Mutations in a minibinder against a Flavobacteriaceae lipocalin-like protein

Target, a lipocalin-like domain-containing protein (possibly a single domain of it): MKYTLLILLLTFTSLNTFGQDSDRTYLRHDHNYSTTYSYGITEITIHSDSTFTWKSWNVNNKKEWKTYKEYEPEISNGKITRNGEYYILTEYRNGNKTDFNWTVKFNDKRLNFYYPNKNEKLKISAKYKRI

Starting binder, 72 residues: MKSAEELEEEIERLAKELIEALKNGASDKEIEKLKDKFGEKVAKYQALVPNGEDNDTVYEYFQEIQKELKNR

A model of the two together, with the target as the first chain:
């Protein structure tokens, strides 16, 4: 009886830890110099099942950036794997892996991109802030 | 895994291809296909490298493409 209650508490605590893990969303916005100008907003959401969602919006200018959620984003999804101290975000489309992947680190406050330089050392680059 | 340098090289190639196609009067269908390819690579690149820190090259191609599109 006593051990049964303890086992249930431990199991319940474990389930709550996994079931209480929420998505973490990180935001960056900057100018977008494509074939036309826009101001781009990107949300990267890290899910507890080792997947990610990438949402991109474009608005006309920086002054309008806070209205971005009034519009439909372009959405990409993918899977997260670990590579040493880094995570690799690999894009999937229609169940198929694309040739795009990104090296990141993330914590409770930030998600940072890393890319290799000519010597194959990783240099920190784009920084996303948790929202 | 593509590096920022690899993306920069692809962006340069796609920009030159798009500019050449615009100057040569390519069809609207071909131009839209090239615009889509270029736009996707620029989006991937700008997720890696913040604007205004180490690279004016993307902005320079943007300006030239804008000029050619305006003249079309």
């Amino acid at each position: 009886m006593k051990y049964t209650l303890l086992i249930l508490l431990l199991t319940f605590t474990s389930l709550n830890t996994f079931g209480q893990d929420s998505d973490r969303t990180y935001l960056r916005h900057d100018h977008n110099y494509s074939t036309t100008y826009s101001y781009g907003i990107t949300e990267i959401t890290i899910h507890s099942d080792s997947t990610f969602t990438w949402k991109s919006w474009n608005v006309n200018n920086k002054k309008e950036w806070k209205t971005y959620k009034e519009y439909e984003p372009e959405i990409s999804n993918g899977k997260i794997t670990r590579n040493g101290e880094y995570y690799i975000l690999t894009e999937y489309r229609n169940g198929n892996k694309t040739d795009f992947n990104w090296t990141v680190k993330f914590n409770d406050k930030r998600l940072n991109f890393y890319y290799p330089n000519k010597n194959e050392k990783l240099k920190i680059s784009a920084k996303y802030k948790r929202i | 895994m593509k590096s920022a340098e690899e993306l920069e090289e692809e962006i340069e190639r796609l920009a030159k291809e798009l500019i050449e196609a615009l100057k040569n009067g390519a069809s609207d269908k071909e131009i839209e296909k090239l615009k889509d390819k270029f736009g996707e690579k620029v989006a991937k690149y700008q997720a890696l490298v913040p604007n205004g820190e180490d690279n004016d090259t993307v902005y320079e191609y943007f300006q030239e493409i804008q000029k050619e599109l305006k003249n079309r």

The site lies mostly on the target's strands, where aromatic residues such as Tyr33, Trp54, Phe100 and Trp102 mix with charged ones such as Arg28, Glu91 and Arg93. Loops at 34–36 and 115–116 also contribute. The binder has three helices and initially lacks a reliable pose. All structures and effects described here are computed, and none is measured. Each variant is built on and compared with the incumbent, the best design so far.

Variant 1. L18F, E40F and I65V, one mutation in each helix, together rank lower than the start. Neither design docks convincingly, so contacts cannot explain the decline.

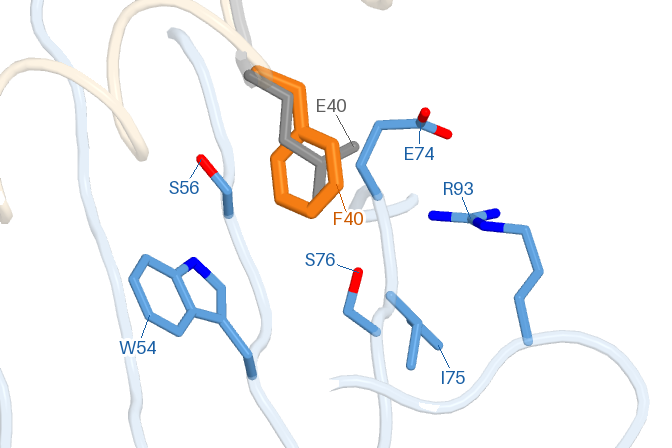
E40F near target Trp54, Ser56 and Arg93, with the old binder overlaid on the new pose (old side chain gray, new orange, target residues blue). Throughout, dashed lines are the polar contacts of just the one model drawn; the text goes by what most predictions agree on, which may be fewer bonds.

Variant 2. L48N with N51H leaves the prediction essentially unchanged. A polar amide in helix 2 and an imidazole in the following loop still give no dependable binding mode.

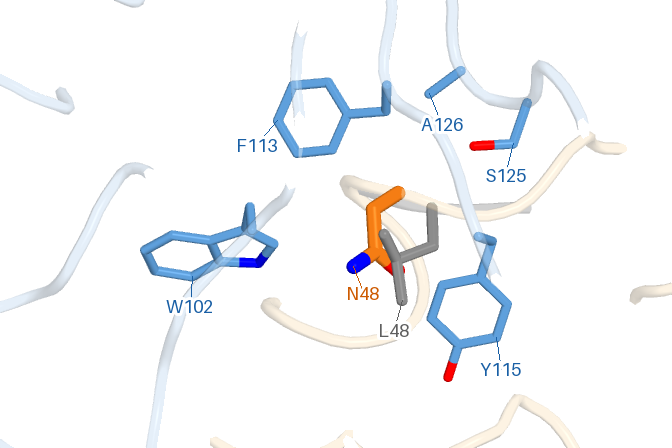
L48N with target Trp102, Phe113 and Ala126.

Variant 3. E40V with N51Q ranks about level with the start. Removing a charge from helix 2 and lengthening the loop amide leaves the binder's placement unresolved.

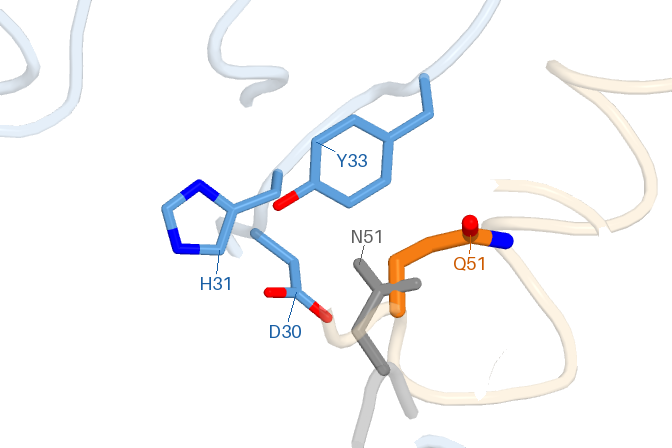
N51Q with target Asp30, His31 and Tyr33.

Variant 4. K41R with L48V is predicted to improve binding greatly and becomes the incumbent. A well-defined pose appears, with both helix 2 residues engaged. Arg41 forms a salt bridge to target Asp99 and lies against Phe100. Val48 nestles against target Trp102 and Phe113, while its backbone hydrogen-bonds to Ser125 and Ala126. A compact hydrophobic side chain may allow this close backbone approach, although neither mutation is tested alone.

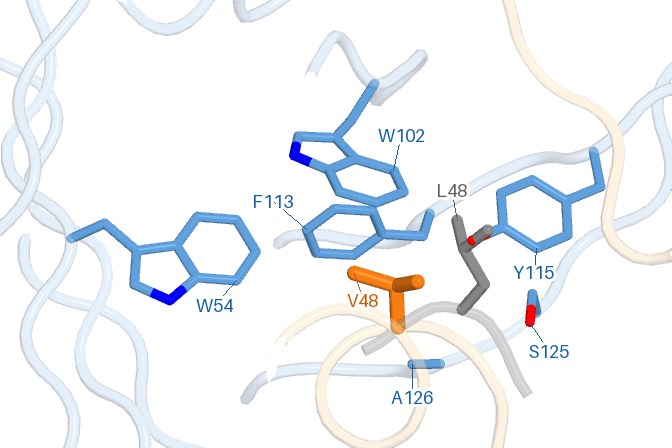
L48V with target Trp102, Phe113, Ser125 and Ala126.

Variant 5. S3R, K35R and A47E come out far behind in the prediction, and the defined pose is lost. In the incumbent, binder Ser3 touches target Pro116 and binder Lys35 touches target Thr35. Ala47 rests on target Trp54, its backbone bonded to Tyr128. Burying a carboxylate there could be costly, but the two arginines may also contribute.

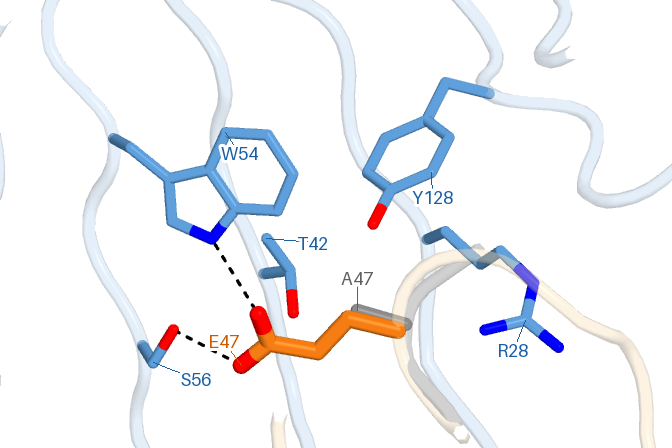
A47E with target Arg28, Trp54 and Tyr128.

Variant 6. E6Q with A43S is expected to enhance affinity, and both are carried forward. Position 6 in helix 1 makes no lasting contact as either residue. In helix 2, Ala43 only grazes target Asn32, whereas the Ser43 hydroxyl hydrogen-bonds to it. This bond is a plausible source of the gain, which comes despite binder Lys2 losing its salt bridge to target Asp99.

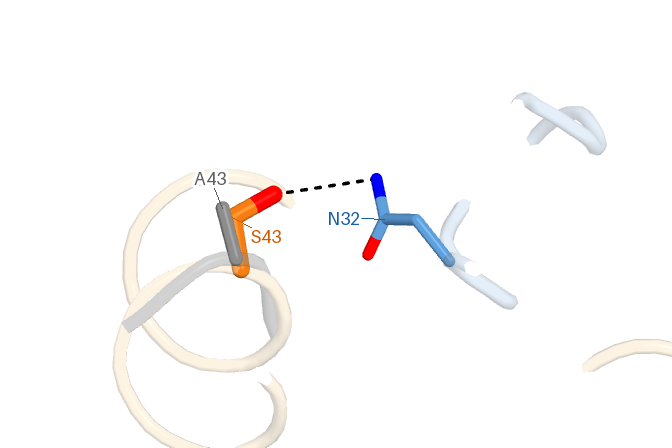
A43S with target Asn32.

Variant 7. F62M alone is predicted to impair binding severely. In helix 3, Phe62 covers target Tyr33, Thr35, Thr36 and Tyr37, but the flexible methionine reaches only Tyr33. Binder Asn51 also loses target Asp30, and new contacts from binder Gln66 do not compensate. In this background, the ring appears necessary for covering the target loop.

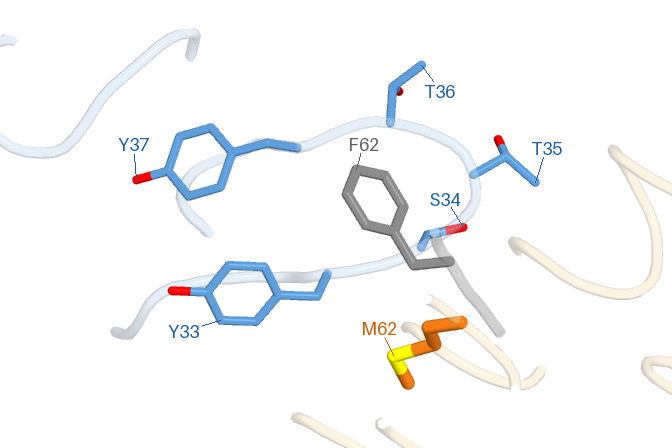
F62M with target Tyr33 through Tyr37.

Variant 8. F62L with Q66H ranks far lower. Leu62 touches target Tyr33 and Ser34 but gives up Thr35, Thr36 and Tyr37. Further along helix 3, His66 replaces a glancing contact with packing against target Thr35 and a hydrogen bond to the Ser34 backbone. Reduced coverage by residue 62 again seems to outweigh the additions.

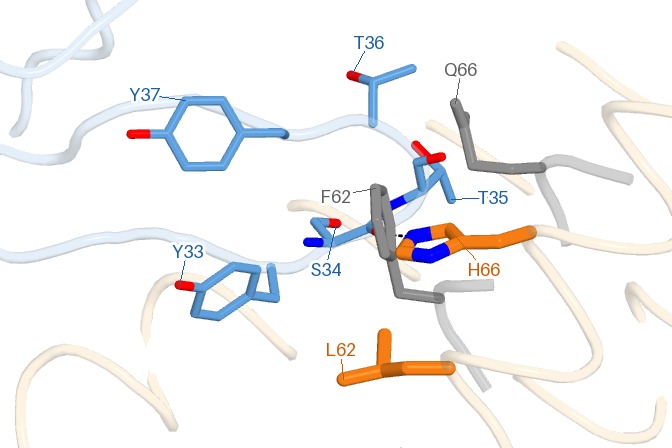
F62L and Q66H with target Tyr33 through Tyr37.

Variant 9. M1A, L18K and A47L are expected to reduce affinity sharply. Shortening Met1 removes its packing against target Trp102, Thr103 and Pro116, while Lys18 gains a hydrogen bond to target Thr35. Leu47 contacts target Thr42 and Trp54 but loses alanine's backbone bonds to Arg28 and Tyr128, suggesting that its bulk holds helix 2 away. Either loss could drive the result.

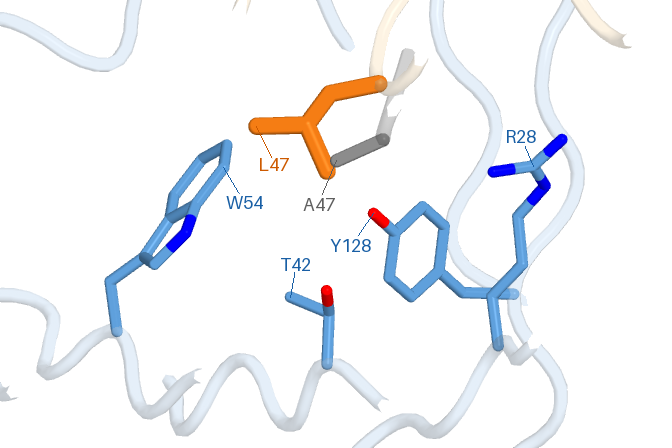
A47L with target Arg28, Thr42, Trp54 and Tyr128.

Variant 10. K35Q, A47G and Y59K fall far behind in the prediction. Binder Gln35 still touches target Thr35, and Lys59 in helix 3 still touches target Tyr33. The clearest local change is at Gly47, which retains the backbone bond to target Tyr128 but loses Arg28 and Trp54. Glycine lacks a methyl group for packing and tends to destabilize helices, making it a likely contributor.

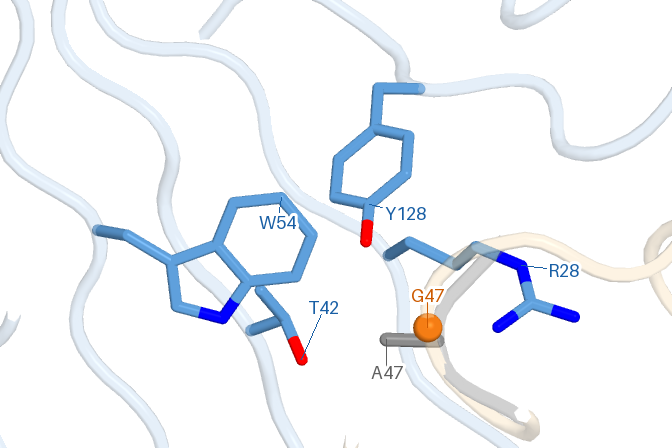
A47G with target Arg28, Trp54 and Tyr128.

Variant 11. S3N, K44R and F62M rank much lower. Asn3, near the N-terminus, only brushes the target. In helix 2, Arg44 preserves lysine's salt bridge to target Glu91 and contact with Phe100, but leaves Trp54 and approaches the like-charged Arg93. Met62 again reaches only target Tyr33, and its behaviour in variant 7 could account for the drop.

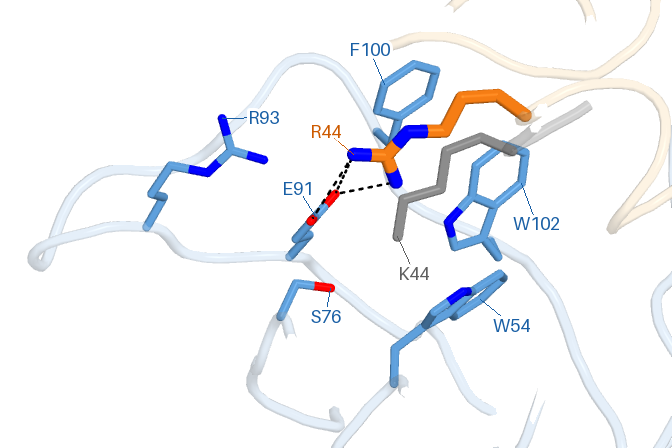
K44R with target Trp54, Glu91, Arg93 and Phe100.

Variant 12. K44R with V48M is predicted to impair binding. Arg44 keeps target Glu91 and Phe100, trades Trp54 for Trp102 and again nears Arg93. Met48 preserves valine's backbone bonds and its contacts with target Trp102 and Phe113, but loses Trp54 and Tyr115. The branched valine may fit this aromatic pocket better, although the two effects are not separated.

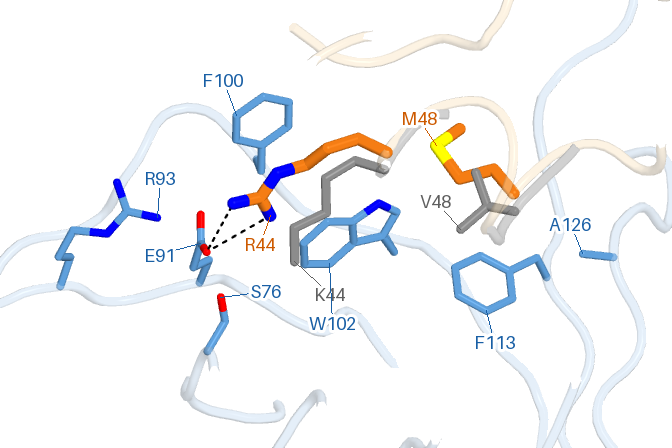
V48M and K44R with target Glu91, Arg93, Trp102 and Phe113.

Variant 13. S3N, F38Y and K44R come out ahead in the prediction and form the new incumbent. Tyr38 in helix 2 lies against target Ser34 and Thr35, as phenylalanine did. Asn3 remains peripheral, and Arg44 pairs with target Glu91 beside Arg93. These contacts do not explain the gain, but the contrast with variant 11 supports F62M as the main liability there.

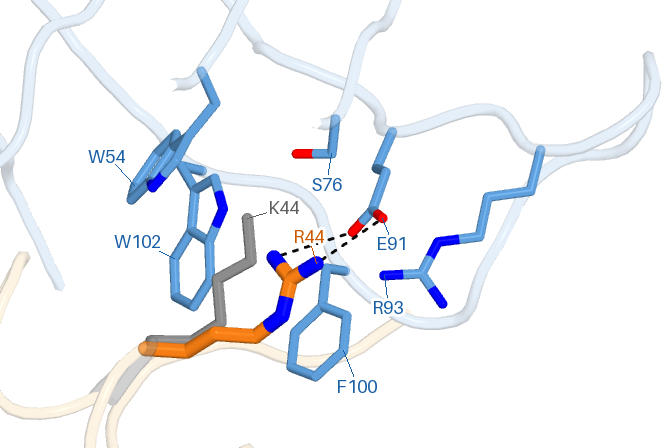
K44R with target Glu91, Arg93, Phe100 and Trp102.

Variant 14. A4I, Y59K and F62M are expected to enhance affinity, and all are kept. Ile4 offers a larger hydrophobic surface to target Tyr115, and Lys59 maintains contact with target Tyr33. Met62 now spans target Tyr33, Ser34, Thr36 and Tyr37, far more than in variants 7 and 11. Binder Glu40 gains a salt bridge to target Arg93, and binder Arg44 adds target Trp54 and Trp102. Coverage of the loop thus seems to matter more than an aromatic ring, and methionine's reach apparently depends on the surrounding sequence.

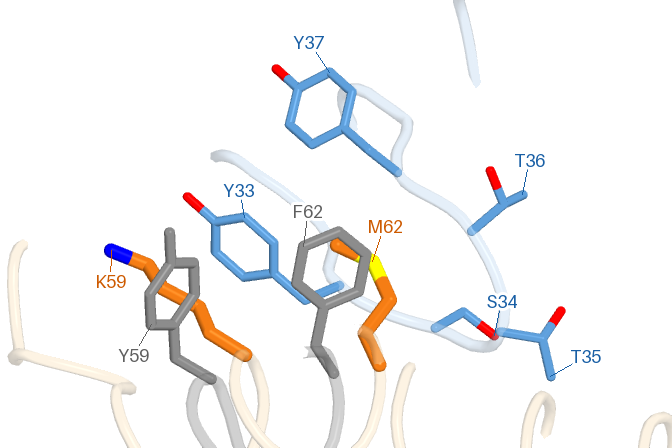
F62M and Y59K with target Tyr33 through Tyr37.

Variant 15. Q46E with P50S ranks far lower. Glu46 keeps most of glutamine's contacts but loses the hydrogen bond to target Asn32, perhaps because a carboxylate cannot donate one. Ser50 replaces proline's packing against target Ser125 with a bond to its backbone, and may loosen the loop after helix 2. Nearby, binder Ala47 and Asn51 both lose bonds to target Arg28.

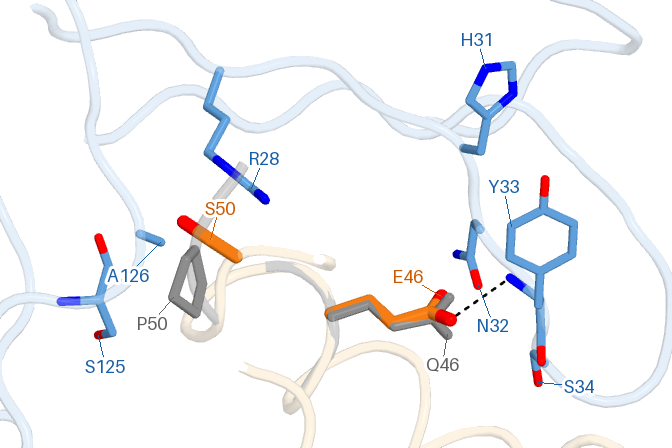
Q46E and P50S with target Arg28, Asn32, Tyr33 and Ser125.

Variant 16. R44E with M62F is expected to reduce affinity greatly. Glu44 retains only target Phe100, losing the Glu91 salt bridge and the packing against Trp54 and Trp102. Phe62 covers the target loop broadly, as in earlier incumbents. The charge reversal is therefore the likelier cause, since it puts an acid where a cation paired with target Glu91.

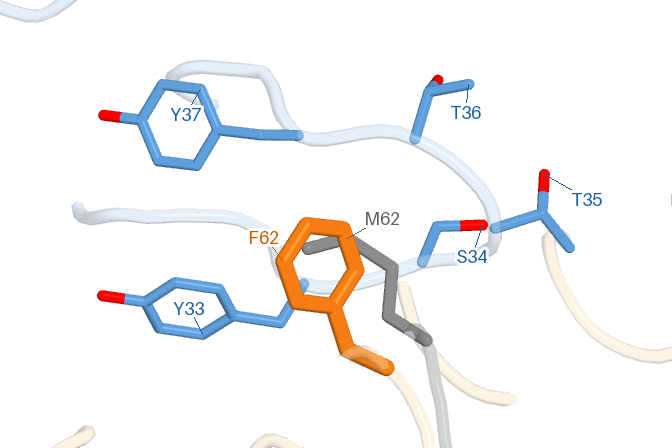
M62F with target Tyr33 through Tyr37.

Variant 17. K2V, V49I and Q66A are predicted to impair binding severely, and the pose shifts. Val2 loses lysine's salt bridge and backbone bond to target Asp99 and its contact with Phe100. Ile49 touches target Tyr115 but forfeits a backbone bond to Arg28. Ala66 loses glutamine's bond to the target Thr35 backbone. With polar anchors removed in separate regions, no single mutation can be blamed.

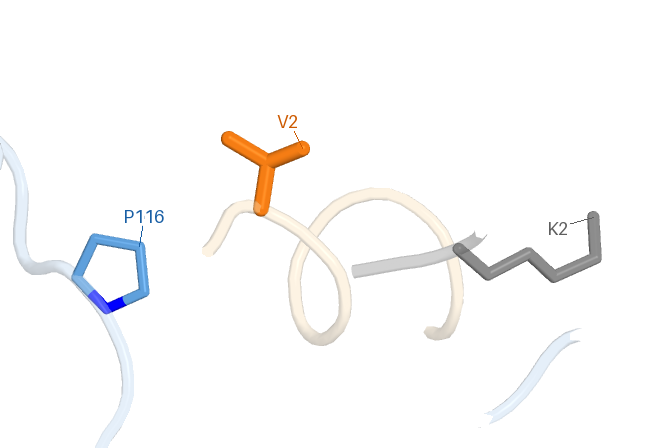
K2V near target Pro116, with the old binder overlaid on the new pose.

Variant 18. E5L alone is predicted to improve binding and becomes the incumbent. Glu5 in helix 1 has no persistent partner, whereas Leu5 packs against target Pro116, whose nonpolar ring suits an aliphatic neighbour. The binder's N-terminus also adjusts, with Met1 reaching target Thr90 and Lys2 forming a backbone bond to target Asn101.

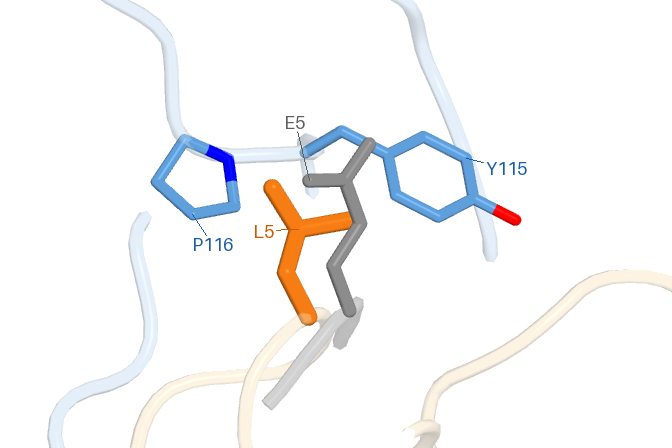
E5L with target Tyr115 and Pro116.

Variant 19. L5I ranks about the same, so leucine stays. Ile5 keeps target Pro116 and adds Tyr115, while binder Arg44 loses contact with target Phe100. Either aliphatic shape appears adequate here.

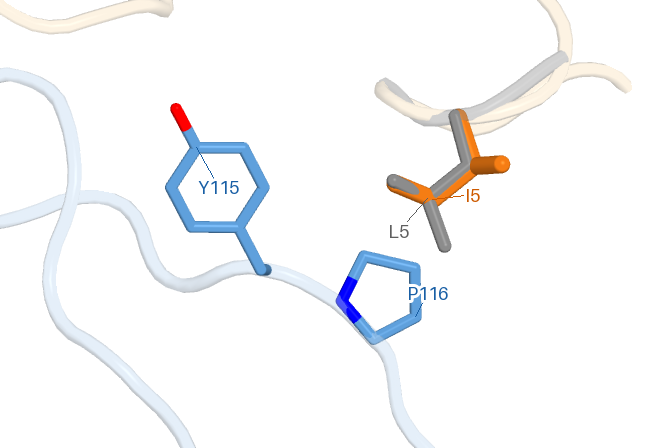
L5I with target Tyr115 and Pro116.

The best design is variant 18, which ranks far higher than the start and has a confidently predicted interface. It carries S3N, A4I, E5L, E6Q, F38Y, K41R, A43S, K44R, L48V, Y59K and F62M.

Final binder: MKNILQLEEEIERLAKELIEALKNGASDKEIEKLKDKYGERVSRYQAVVPNGEDNDTVKEYMQEIQKELKNR

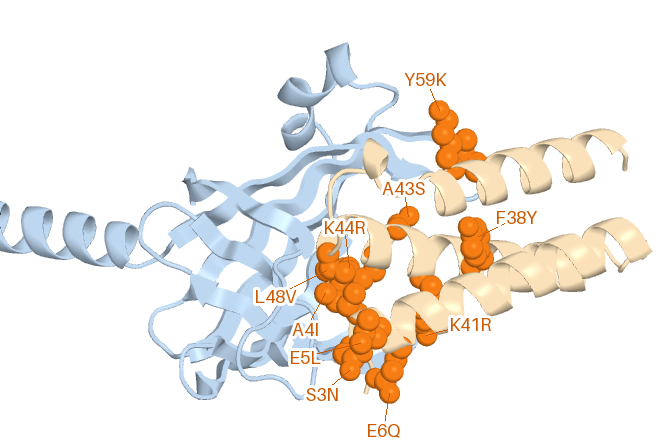
The final complex, with the target pale blue, the binder pale orange and side chains that differ from the start shown as orange spheres.

The predictions favor an interface centred on binder helix 2. Arg41 lies against target Thr98 and Phe100, and a cation at 44 pairs with target Glu91, while binder Glu40 meets target Arg93. Ser43 and Gln46 supply hydrogen bonds to target Asn32. Alanine at 47 and valine at 48 appear to let the binder backbone bond to target Arg28, Ser125 and Tyr128, with Val48 set among target Trp54, Trp102 and Phe113.

On the flanks, the predictions favor aliphatic residues at binder positions 4 and 5 against target Tyr115 and Pro116, with Met1 and Lys2 retained. Position 62 needs a hydrophobic side chain that covers target Tyr33 through Tyr37, which phenylalanine does consistently and methionine only in a suitable background. They disfavor losing that coverage and, on the evidence of combined mutations, acids at 44 or 46, glutamate, leucine or glycine at 47, methionine at 48 and serine in place of Pro50.